# Substitutions in a helical minibinder against a DUF2384 domain protein

An isoleucine in a loop marks this site on the target, a DUF2384 domain-containing protein from Gammaproteobacteria. It offers a partner both a hydrophobic side chain and a stretch of backbone for hydrogen bonding. Beside it lies a largely nonpolar helical surface fringed with arginines and a lysine.

The target sequence, possibly one domain of the protein: MDQKISVLSIEPLGLWLYTDGKKHFLEFRHFPWFSGAPVASVFSVEPLGDDGVRWPDLDIDLHLASIQDPARYPLISQDPPVAPAVMAAAIALHDGNASRALRWLQKPAIALGGKRPVDYQDSPEHIQAVLDLIGRIEHGIQS

The starting minibinder, 94 residues long: MSERLKRLIDAYEVANYLIDKAIDYIYEGGKSSQKARQALRIVEKNASPEIYEELKRVLAGFEKMTFKEKIEALKKALEILEKIREEIEKELNQ

In silico complex, binder last:
């Protein structure tokens, strides 16, 4: 193995990862999947090819580009108006990540007759149909 | 609309969501292998055996793939899921 990879320490706001001969601070606000993880699992890290790292106990893959320039991967889109209940449900579906929720809301869904959820809000019945779709996705993941 | 078609529509929406989420996790960190396995299970339970076997082959060994290989496998998985969407659209147009 030609390259050492290890977690050096865990701090209140993030963790220090050693890779590519350098220390990198991974802020929990940018990498929230580490928050609440067992300490032993966070320290169990291994290389993933030439371009990433993996935490096998946490099933987390992380591309080196995300470590070096996390702002390079845009997560923010222009906000279309979204009913508050739909936004809250979509955010919950996407693990609290509003940017991922907004991207999903803009994708055509065949369950909505091919319309995007953001375009399916013109009646209480349509808003409920979007909420029901989110619920079915959540339940389908568990079955 | 038939109950089979309703289940197939929901299965497509769930599987498509899971594969898209796996792709996001490749770039941003996260449990991409878990999402891919969940998608495969959804397709196994609800789609034809032929589509399931095709998806299973494309995702075989996913945990050990490089990031480039994982992205290509997930893109191929989306193409396989399109066969489900096309079947749905044909039945809806009948």

Every structure and effect described here was computed, not measured, with designs judged on their predicted interfaces.

In the starting model, the binder laid helix 1 across the site. Its Glu13 hydrogen-bonded to the backbone of that isoleucine, target Ile110, and of neighboring Ala111, while its Tyr17 rested on target Leu93, His94, Ile137 and Ile141. Binder Asp10, Asp20, Asp24 and Glu28 paired with target Arg136, Lys107, Arg103 and Arg100, respectively. Binder helices 2 and 4 reached a second patch around target Asp61. Each variant was made from the best design up to that point, called the parent.

## Asn16→Gln/Glu28→Ile

The Asn16→Gln/Glu28→Ile variant ranked lower than the starting design. Binder Asn16, in helix 1, had only grazed target Lys107, whereas Glu28, in the following loop, had formed a salt bridge with target Arg100. A branched hydrocarbon may be a poor neighbor for that arginine, but the variant could not be placed reliably, and the effects of the two substitutions could not be separated.

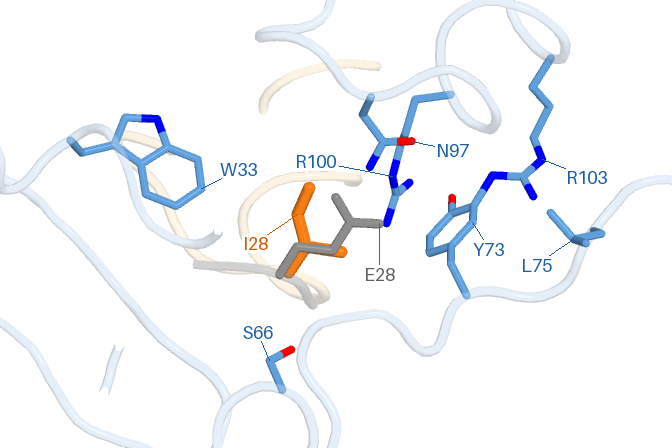
Binder Glu28→Ile, with the old side chain in gray, the new one in orange and target residues, including Asn97, Arg100 and Arg103, in blue. Only one of the repeated predictions is pictured each time, with dashes for its possible hydrogen bonds; only those that persist from model to model count as bonds in the text.

## Asp20→Tyr/Gly29→Asn

Asp20→Tyr/Gly29→Asn left the ranking about level and was not kept. In helix 1, Tyr20 traded the aspartate's salt bridge with target Lys107 for a hydrogen bond. In helix 2, Gly29 had brushed the second patch, but Asn29 found no lasting contact. The binder shifted, losing hydrogen bonds to target Ser66 and Asp61 while its Asp24 gained a salt bridge with target Arg100, so gains and losses may have cancelled.

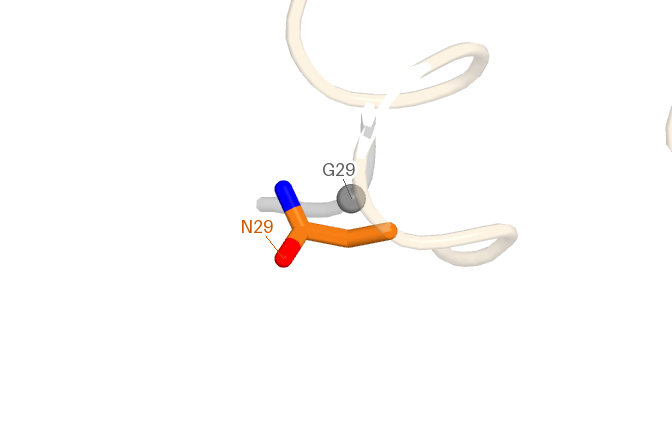
Binder Gly29→Asn, with the parent superimposed on the new pose and no target residue near enough to draw.

## Lys70→Arg

Lys70→Arg made little difference to predicted binding, and the starting design remained the parent. At this helix 4 position, arginine did what lysine had done, pairing with target Asp61 while sitting near the like charge of target Arg54. Keeping the positive charge presumably preserved both the attraction and the repulsion.

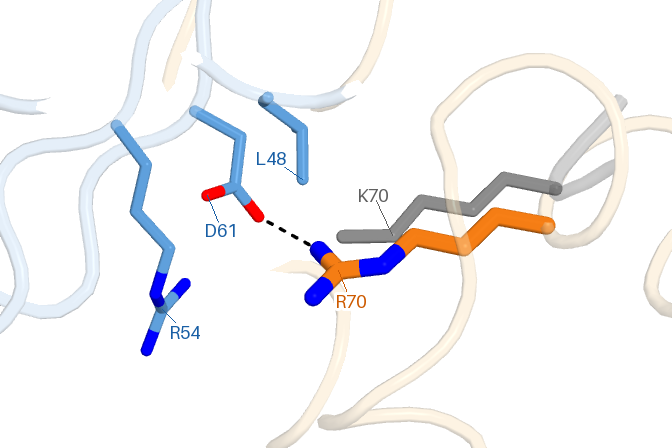
Binder Lys70→Arg beside target Leu48, Arg54 and Asp61.

## Phe67→Asn

With Phe67→Asn, the modelled interface improved greatly, and the variant became the parent. The helix 4 phenylalanine had lain against target Leu48, Asp51, Gly52, Asp61, Leu62 and His63, whereas asparagine made no persistent contact. The pose shifted, and binder Tyr27, Gly30 and Ser32 gave up their hydrogen bonds to target Ser66 and Asp61.

In exchange, binder Asn16 gained a hydrogen bond to target Lys107, and binder Asp20 and Asp24 gained salt bridges to target Arg103 and Arg100, respectively. The ring's hold on the second patch may have kept helix 1 from settling against the basic rim, which would explain how removing a well-packed side chain could help.

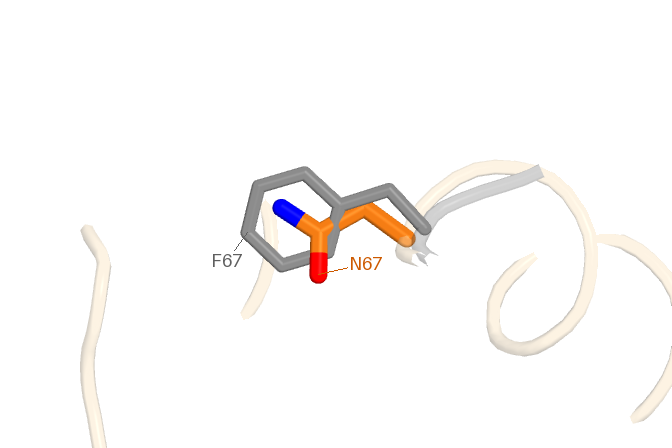
Binder Phe67→Asn, with the previous binder overlaid on the new pose and no target residue within drawing distance.

## Glu28→Tyr

Glu28→Tyr gave a far poorer predicted binder. The loop glutamate had paired with target Arg100, and with tyrosine there the model found no dependable binding arrangement. A bulky ring may be hard to accommodate at this edge of the interface, so the result did not establish that the salt bridge itself was needed.

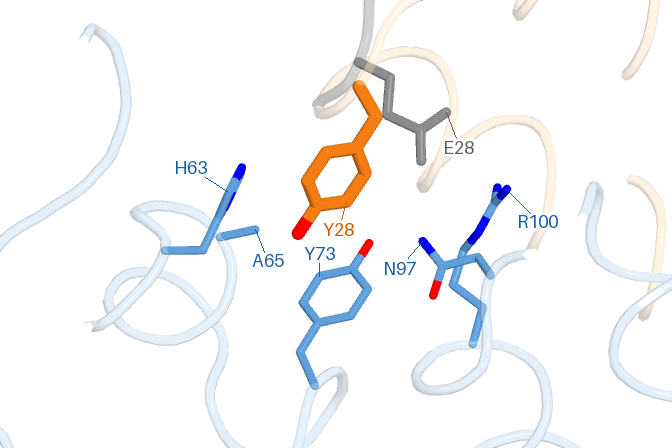
Binder Glu28→Tyr, with the variant overlaid on the parent's pose near target His63, Tyr73, Asn97 and Arg100.

## Asp10→Trp

Asp10→Trp was computed to be strongly unfavorable. Early in helix 1, the aspartate had formed a salt bridge with target Arg136. Tryptophan instead leaned on target Gly140, and binder Val14 lost its contact with target Ile137. The new packing apparently could not replace a charge pair, and the large indole may also have disturbed the next helical turn.

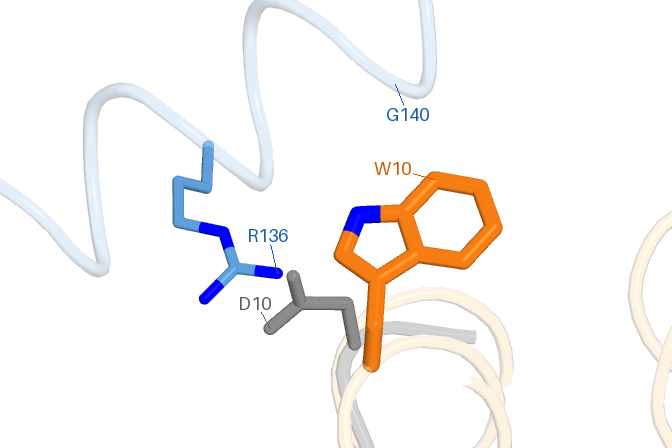
Binder Asp10→Trp with target Arg136 and Gly140.

## Asn16→Asp

The Asn16→Asp variant ranked alongside its parent and was not carried forward. The hydrogen bond to target Lys107 became a salt bridge, while binder Ile9 lost contact with target Ile110. That lysine already had binder Asp20 as a partner, so a second carboxylate may have had little to add.

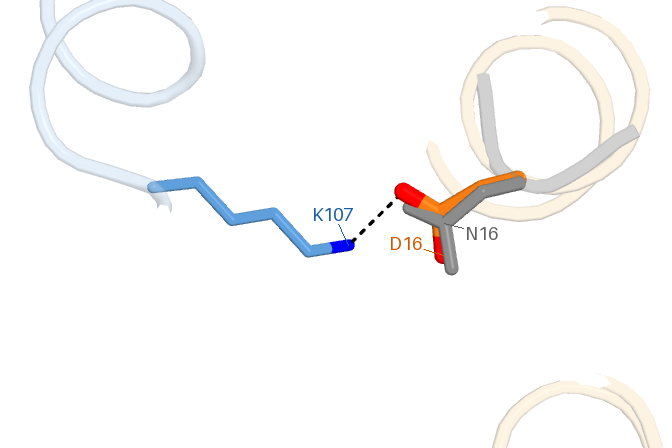
Binder Asn16→Asp next to target Lys107.

## Asp20→Gln/Asp24→Glu

The modelled interface deteriorated sharply with Asp20→Gln/Asp24→Glu. These aspartates, a turn apart on helix 1, had engaged the basic rim: Asp20 paired with target Arg72, Arg103 and Lys107, and Asp24 with target Arg100 and Arg103. One substitution removed a charge and the other moved a charge outward by a methylene group. Either could have upset the network, but the pose was too uncertain to show how.

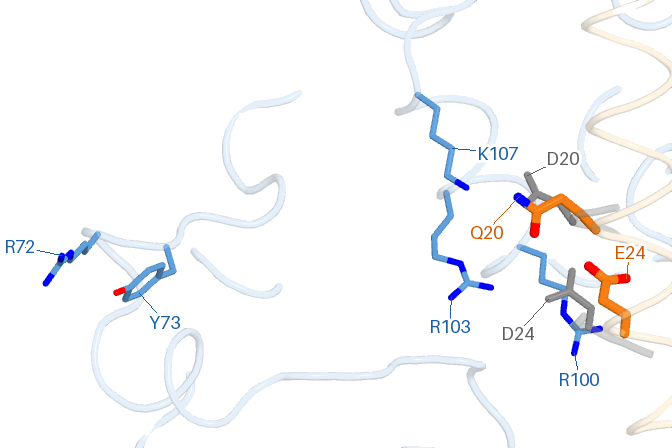
Binder Asp20→Gln/Asp24→Glu among target Arg72, Tyr73, Arg100, Arg103 and Lys107.

## Asp10→Gln

Asp10→Gln was predicted to impair binding severely. The parent's salt bridge with target Arg136 was no longer possible, and no trustworthy pose emerged. Because glutamine is polar and much smaller than tryptophan, the missing charge became a likelier common explanation for the two results than bulk alone.

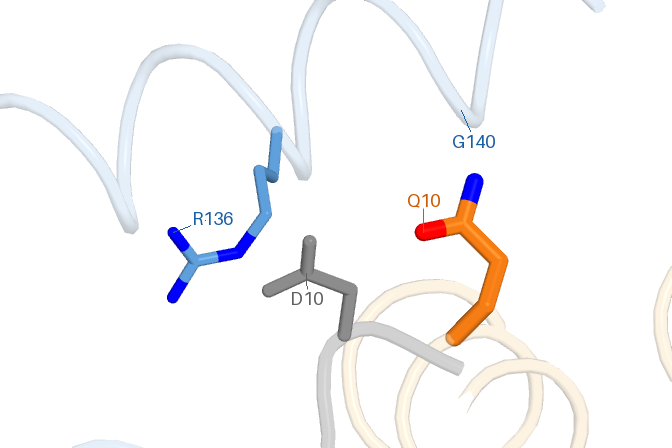
Binder Asp10→Gln near target Arg136 and Gly140.

## Asn16→Ala/Glu89→Phe

Asn16→Ala/Glu89→Phe ranked below the parent. Alanine could not keep the asparagine's hydrogen bond to target Lys107. In helix 4, binder Glu89 had lightly touched target Ile110, but phenylalanine found no stable contact there. The cost may have come from the lost polar contact or from an aromatic ring left without a target partner, and the pair did not distinguish them.

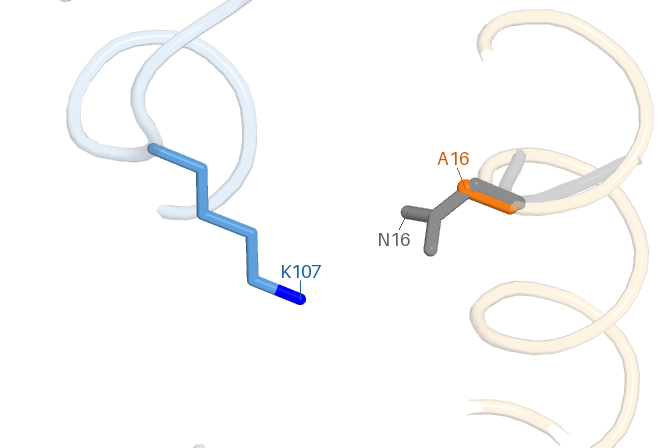
Binder Asn16→Ala beside target Lys107.

## Tyr17→Phe/Tyr27→Glu

Tyr17→Phe/Tyr27→Glu produced a better predicted binder, which became the parent. Phe17 gave up the tyrosine's hydrogen bond to the backbone of target Leu93 but stayed against target Leu93, His94, Ile137 and Ile141. In the binder's loop, Tyr27 had rested on target Tyr73, whereas Glu27 had no regular partner. Binder Asn16 also lost its hydrogen bond to target Lys107.

Both hydrogen bonds were thus dispensable here, though the contacts did not explain the gain. A plain phenyl ring may suit the largely nonpolar patch, or the added negative charge may complement the basic rim from a distance.

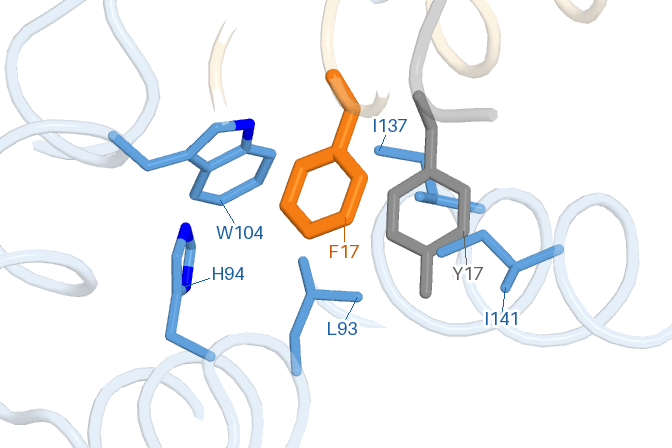
Binder Tyr17→Phe with target Leu93, His94, Trp104, Ile137 and Ile141.

## Ile9→Phe/Asp24→Tyr

The Ile9→Phe/Asp24→Tyr variant ranked far lower than its parent. Binder Ile9 had nestled against target Ile110 and Ala111, and binder Asp24 had bridged target Arg100 and Arg103. With aromatic rings at both helix 1 positions, the model could not settle on a placement. Crowding at the target loop and loss of charge at the rim were both plausible causes.

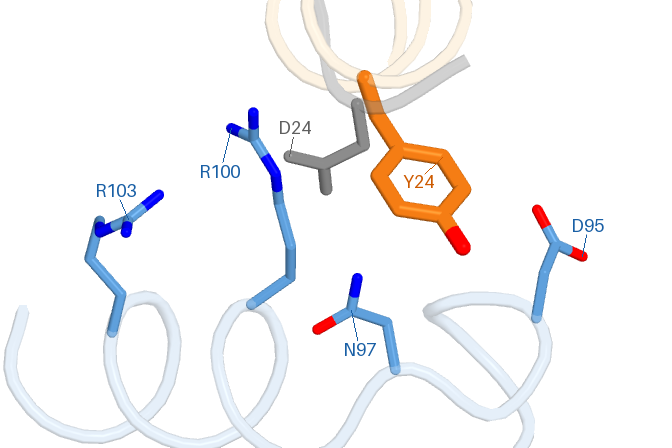
Binder Asp24→Tyr near target Asp95, Asn97, Arg100 and Arg103.

## Asp10→Gly

With Asp10→Gly, the modelled interface deteriorated greatly. Glycine lost both the packing and the salt bridge with target Arg136, and binder Glu13 no longer packed against target Ala109, Ile110 and Ala111. Glycine may also have loosened the helix, but large, polar and minimal replacements had now all fared badly, pointing to the carboxylate they all lacked.

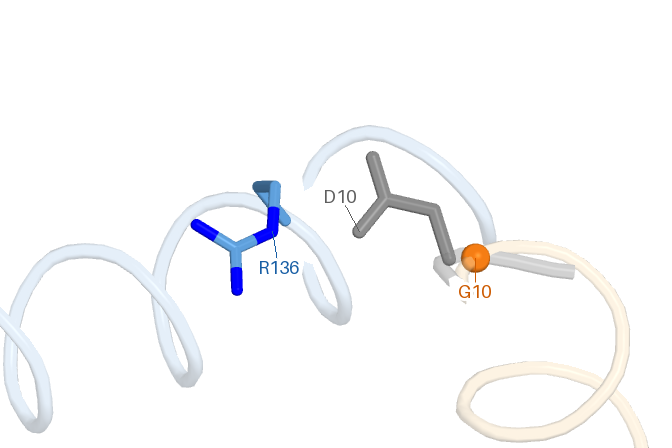
Binder Asp10→Gly opposite target Arg136.

## Phe17→Trp/Glu89→Lys

Phe17→Trp/Glu89→Lys was computed to be highly unfavorable. The binder adopted a different pose, with residue 17 leaving the nonpolar patch for target Leu48, Gly52, Asp61, Leu62 and His63, much the same surface that binder Phe67 had once occupied. Lys89 lost the glutamate's glancing contact with target Ile110. The indole may have been too large for the original site, although the charge reversal could also have contributed.

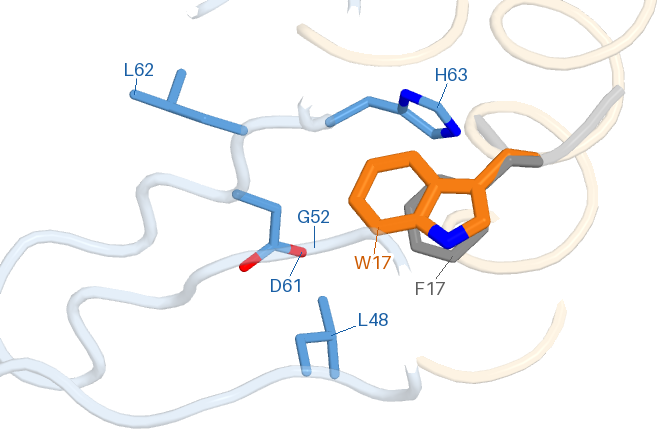
Binder Phe17→Trp, with the parent superimposed on the new pose beside target Leu48, Gly52, Asp61, Leu62 and His63.

## Glu13→Lys/Leu18→Arg

A much poorer predicted binder resulted from Glu13→Lys/Leu18→Arg. Binder Glu13 had fitted against the target loop, Leu133 and Ile137 while hydrogen-bonding to the loop backbone, and binder Leu18 had covered target Ile141. In the variant's different pose, Lys13 only skimmed target His63, and Arg18 hydrogen-bonded to the backbone of target Asp61. Lysine cannot accept hydrogen bonds as glutamate does, and two new positive charges probably suited the basic surroundings of the original site poorly.

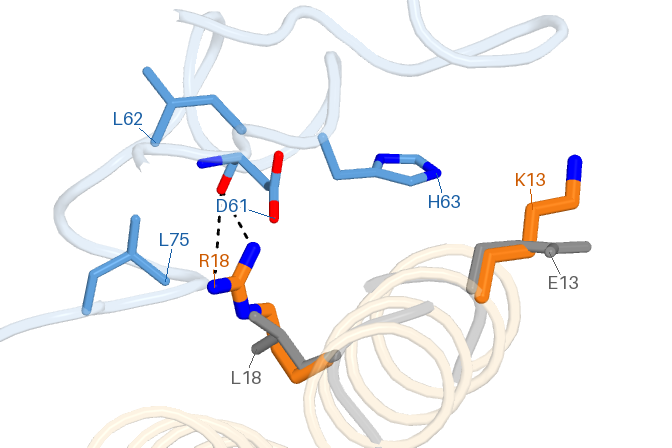
Binder Glu13→Lys/Leu18→Arg, with the parent overlaid on the new pose near target Asp61, Leu62, His63 and Leu75.

## Phe17→Ile/Glu28→Ala

Predicted binding was essentially unchanged by Phe17→Ile/Glu28→Ala, so the parent stayed. Ile17 still met target Leu93, His94 and Ile137 but no longer reached Ile141, and binder Glu13 lost part of its hold on the target loop. Ala28 gave up the salt bridge to target Arg100, but binder Asp20 formed one instead, perhaps compensating. In this combination, a smaller hydrophobe at binder position 17 and a small neutral residue at 28 were tolerated.

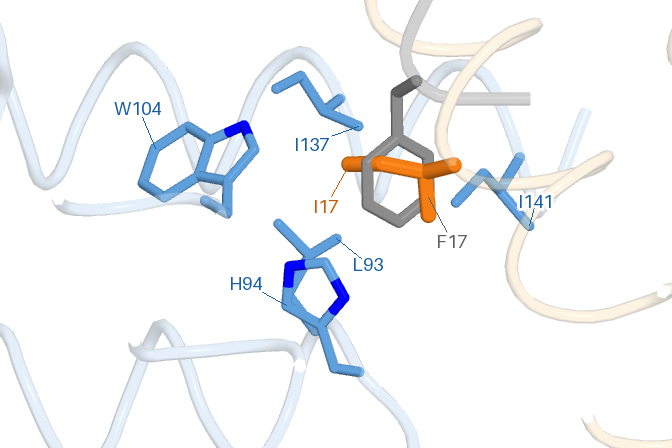
Binder Phe17→Ile among target Leu93, His94, Trp104, Ile137 and Ile141.

## Leu18→Pro/Lys21→Gly

Leu18→Pro/Lys21→Gly was predicted to impair binding greatly. Binder Leu18 had contacted target Ile141, and binder Lys21 had paired with target Asp95. The variant had no reliable pose from which to read new contacts. Proline interrupts helical hydrogen bonding and glycine adds flexibility, so the pair may have undermined helix 1 itself.

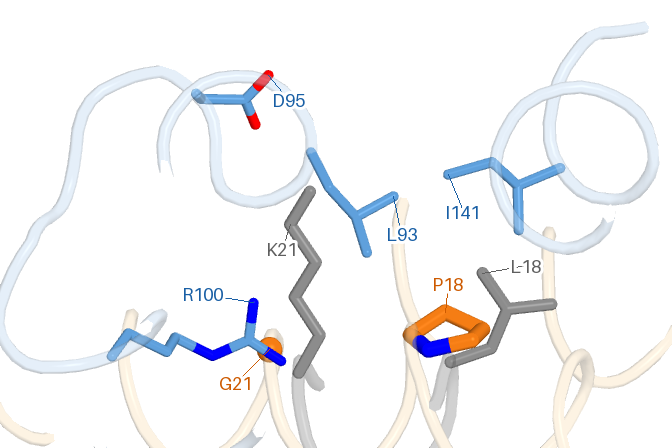
Binder Leu18→Pro/Lys21→Gly with target Leu93, Asp95, Arg100 and Ile141.

## Glu13→Ala/Phe17→His

Glu13→Ala/Phe17→His ranked far below the parent. Ala13 touched only target Ile137, losing the glutamate's other packing and its hydrogen bonds to the backbone of target Ile110 and Ala111. His17 kept the same neighbors as phenylalanine. The contacts made the truncated glutamate the likelier cause, but a polar imidazole on the nonpolar patch could have carried its own cost.

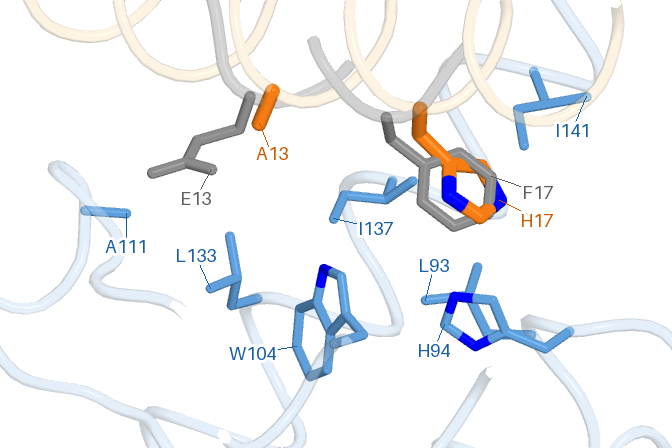
Binder Glu13→Ala/Phe17→His with target residues including Leu93, His94, Ala111, Leu133 and Ile137.

## Val14→Thr/Lys21→Arg

Val14→Thr/Lys21→Arg was computed to be favorable, and both helix 1 substitutions were kept. Threonine, shaped like valine but more polar, stayed against target Gly140 and lost contact with target Ile137. Arg21 exchanged the lysine's salt bridge with target Asp95 for packing and a hydrogen bond with target His94, despite approaching the like charge of target Arg103.

Binder Asp24 gained a backbone hydrogen bond with target Arg100, while binder Glu28 lost its salt bridge to that arginine and binder Gln38 its hydrogen bond to the backbone of target Ile141. The flat guanidinium may suit the histidine well, but neither substitution was tested alone.

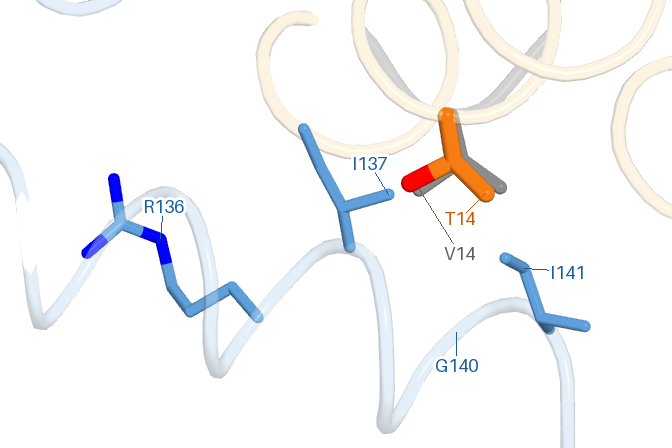
Binder Val14→Thr near target Arg136, Ile137, Gly140 and Ile141.

## The resulting design and what the target favors

This last variant was the best overall. It carried Val14→Thr/Tyr17→Phe/Lys21→Arg/Tyr27→Glu/Phe67→Asn, ranked far above the starting design and had a confidently predicted interface.

Its sequence: MSERLKRLIDAYETANFLIDRAIDYIEEGGKSSQKARQALRIVEKNASPEIYEELKRVLAGFEKMTNKEKIEALKKALEILEKIREEIEKELNQ

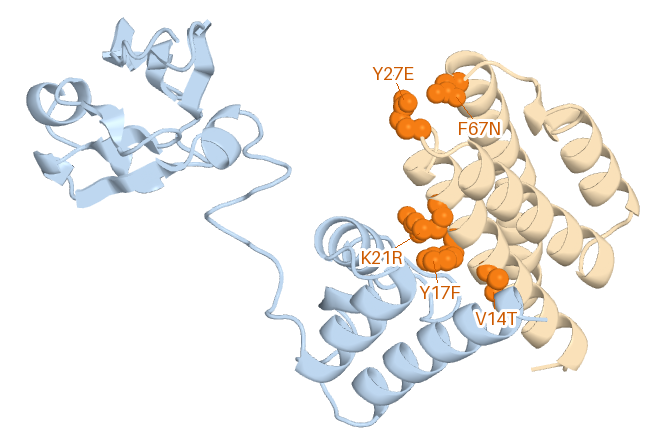
The whole final complex, with the target in pale blue, the binder in pale orange and side chains that differ from the start as orange spheres.

The predictions favored an interface carried by binder helix 1, with a hydrophobic center. Phenylalanine at binder position 17 covered target Leu93, His94, Ile137 and Ile141, supported by binder Leu18 on target Ile141 and a compact Thr14 over target Gly140. Isoleucine at 17 was tolerated, whereas tryptophan and histidine appeared only in much poorer double variants. At the target's Ile110–Ala111 loop, the favored arrangement had binder Glu13 bonded to the backbone, with binder Ile9, Tyr12, Ile88 and Glu89 packed around it.

At the edges, the models favored short acidic side chains facing the target's basic residues. The clearest case was binder Asp10 opposite target Arg136. Paired substitutions also supported keeping binder Asp24 against target Arg100 and Arg103 and, less firmly, binder Asp20 against target Lys107. Arginine at binder position 21 offered a partner for target His94.

The predictions argued against removing the charge at binder position 10 or placing a bulky residue at 28 and, on the evidence of double variants, against positive charges at 13 and 18 or helix breakers within helix 1. They also favored a small polar residue at binder position 67 over a phenylalanine anchored in the second patch around target Asp61.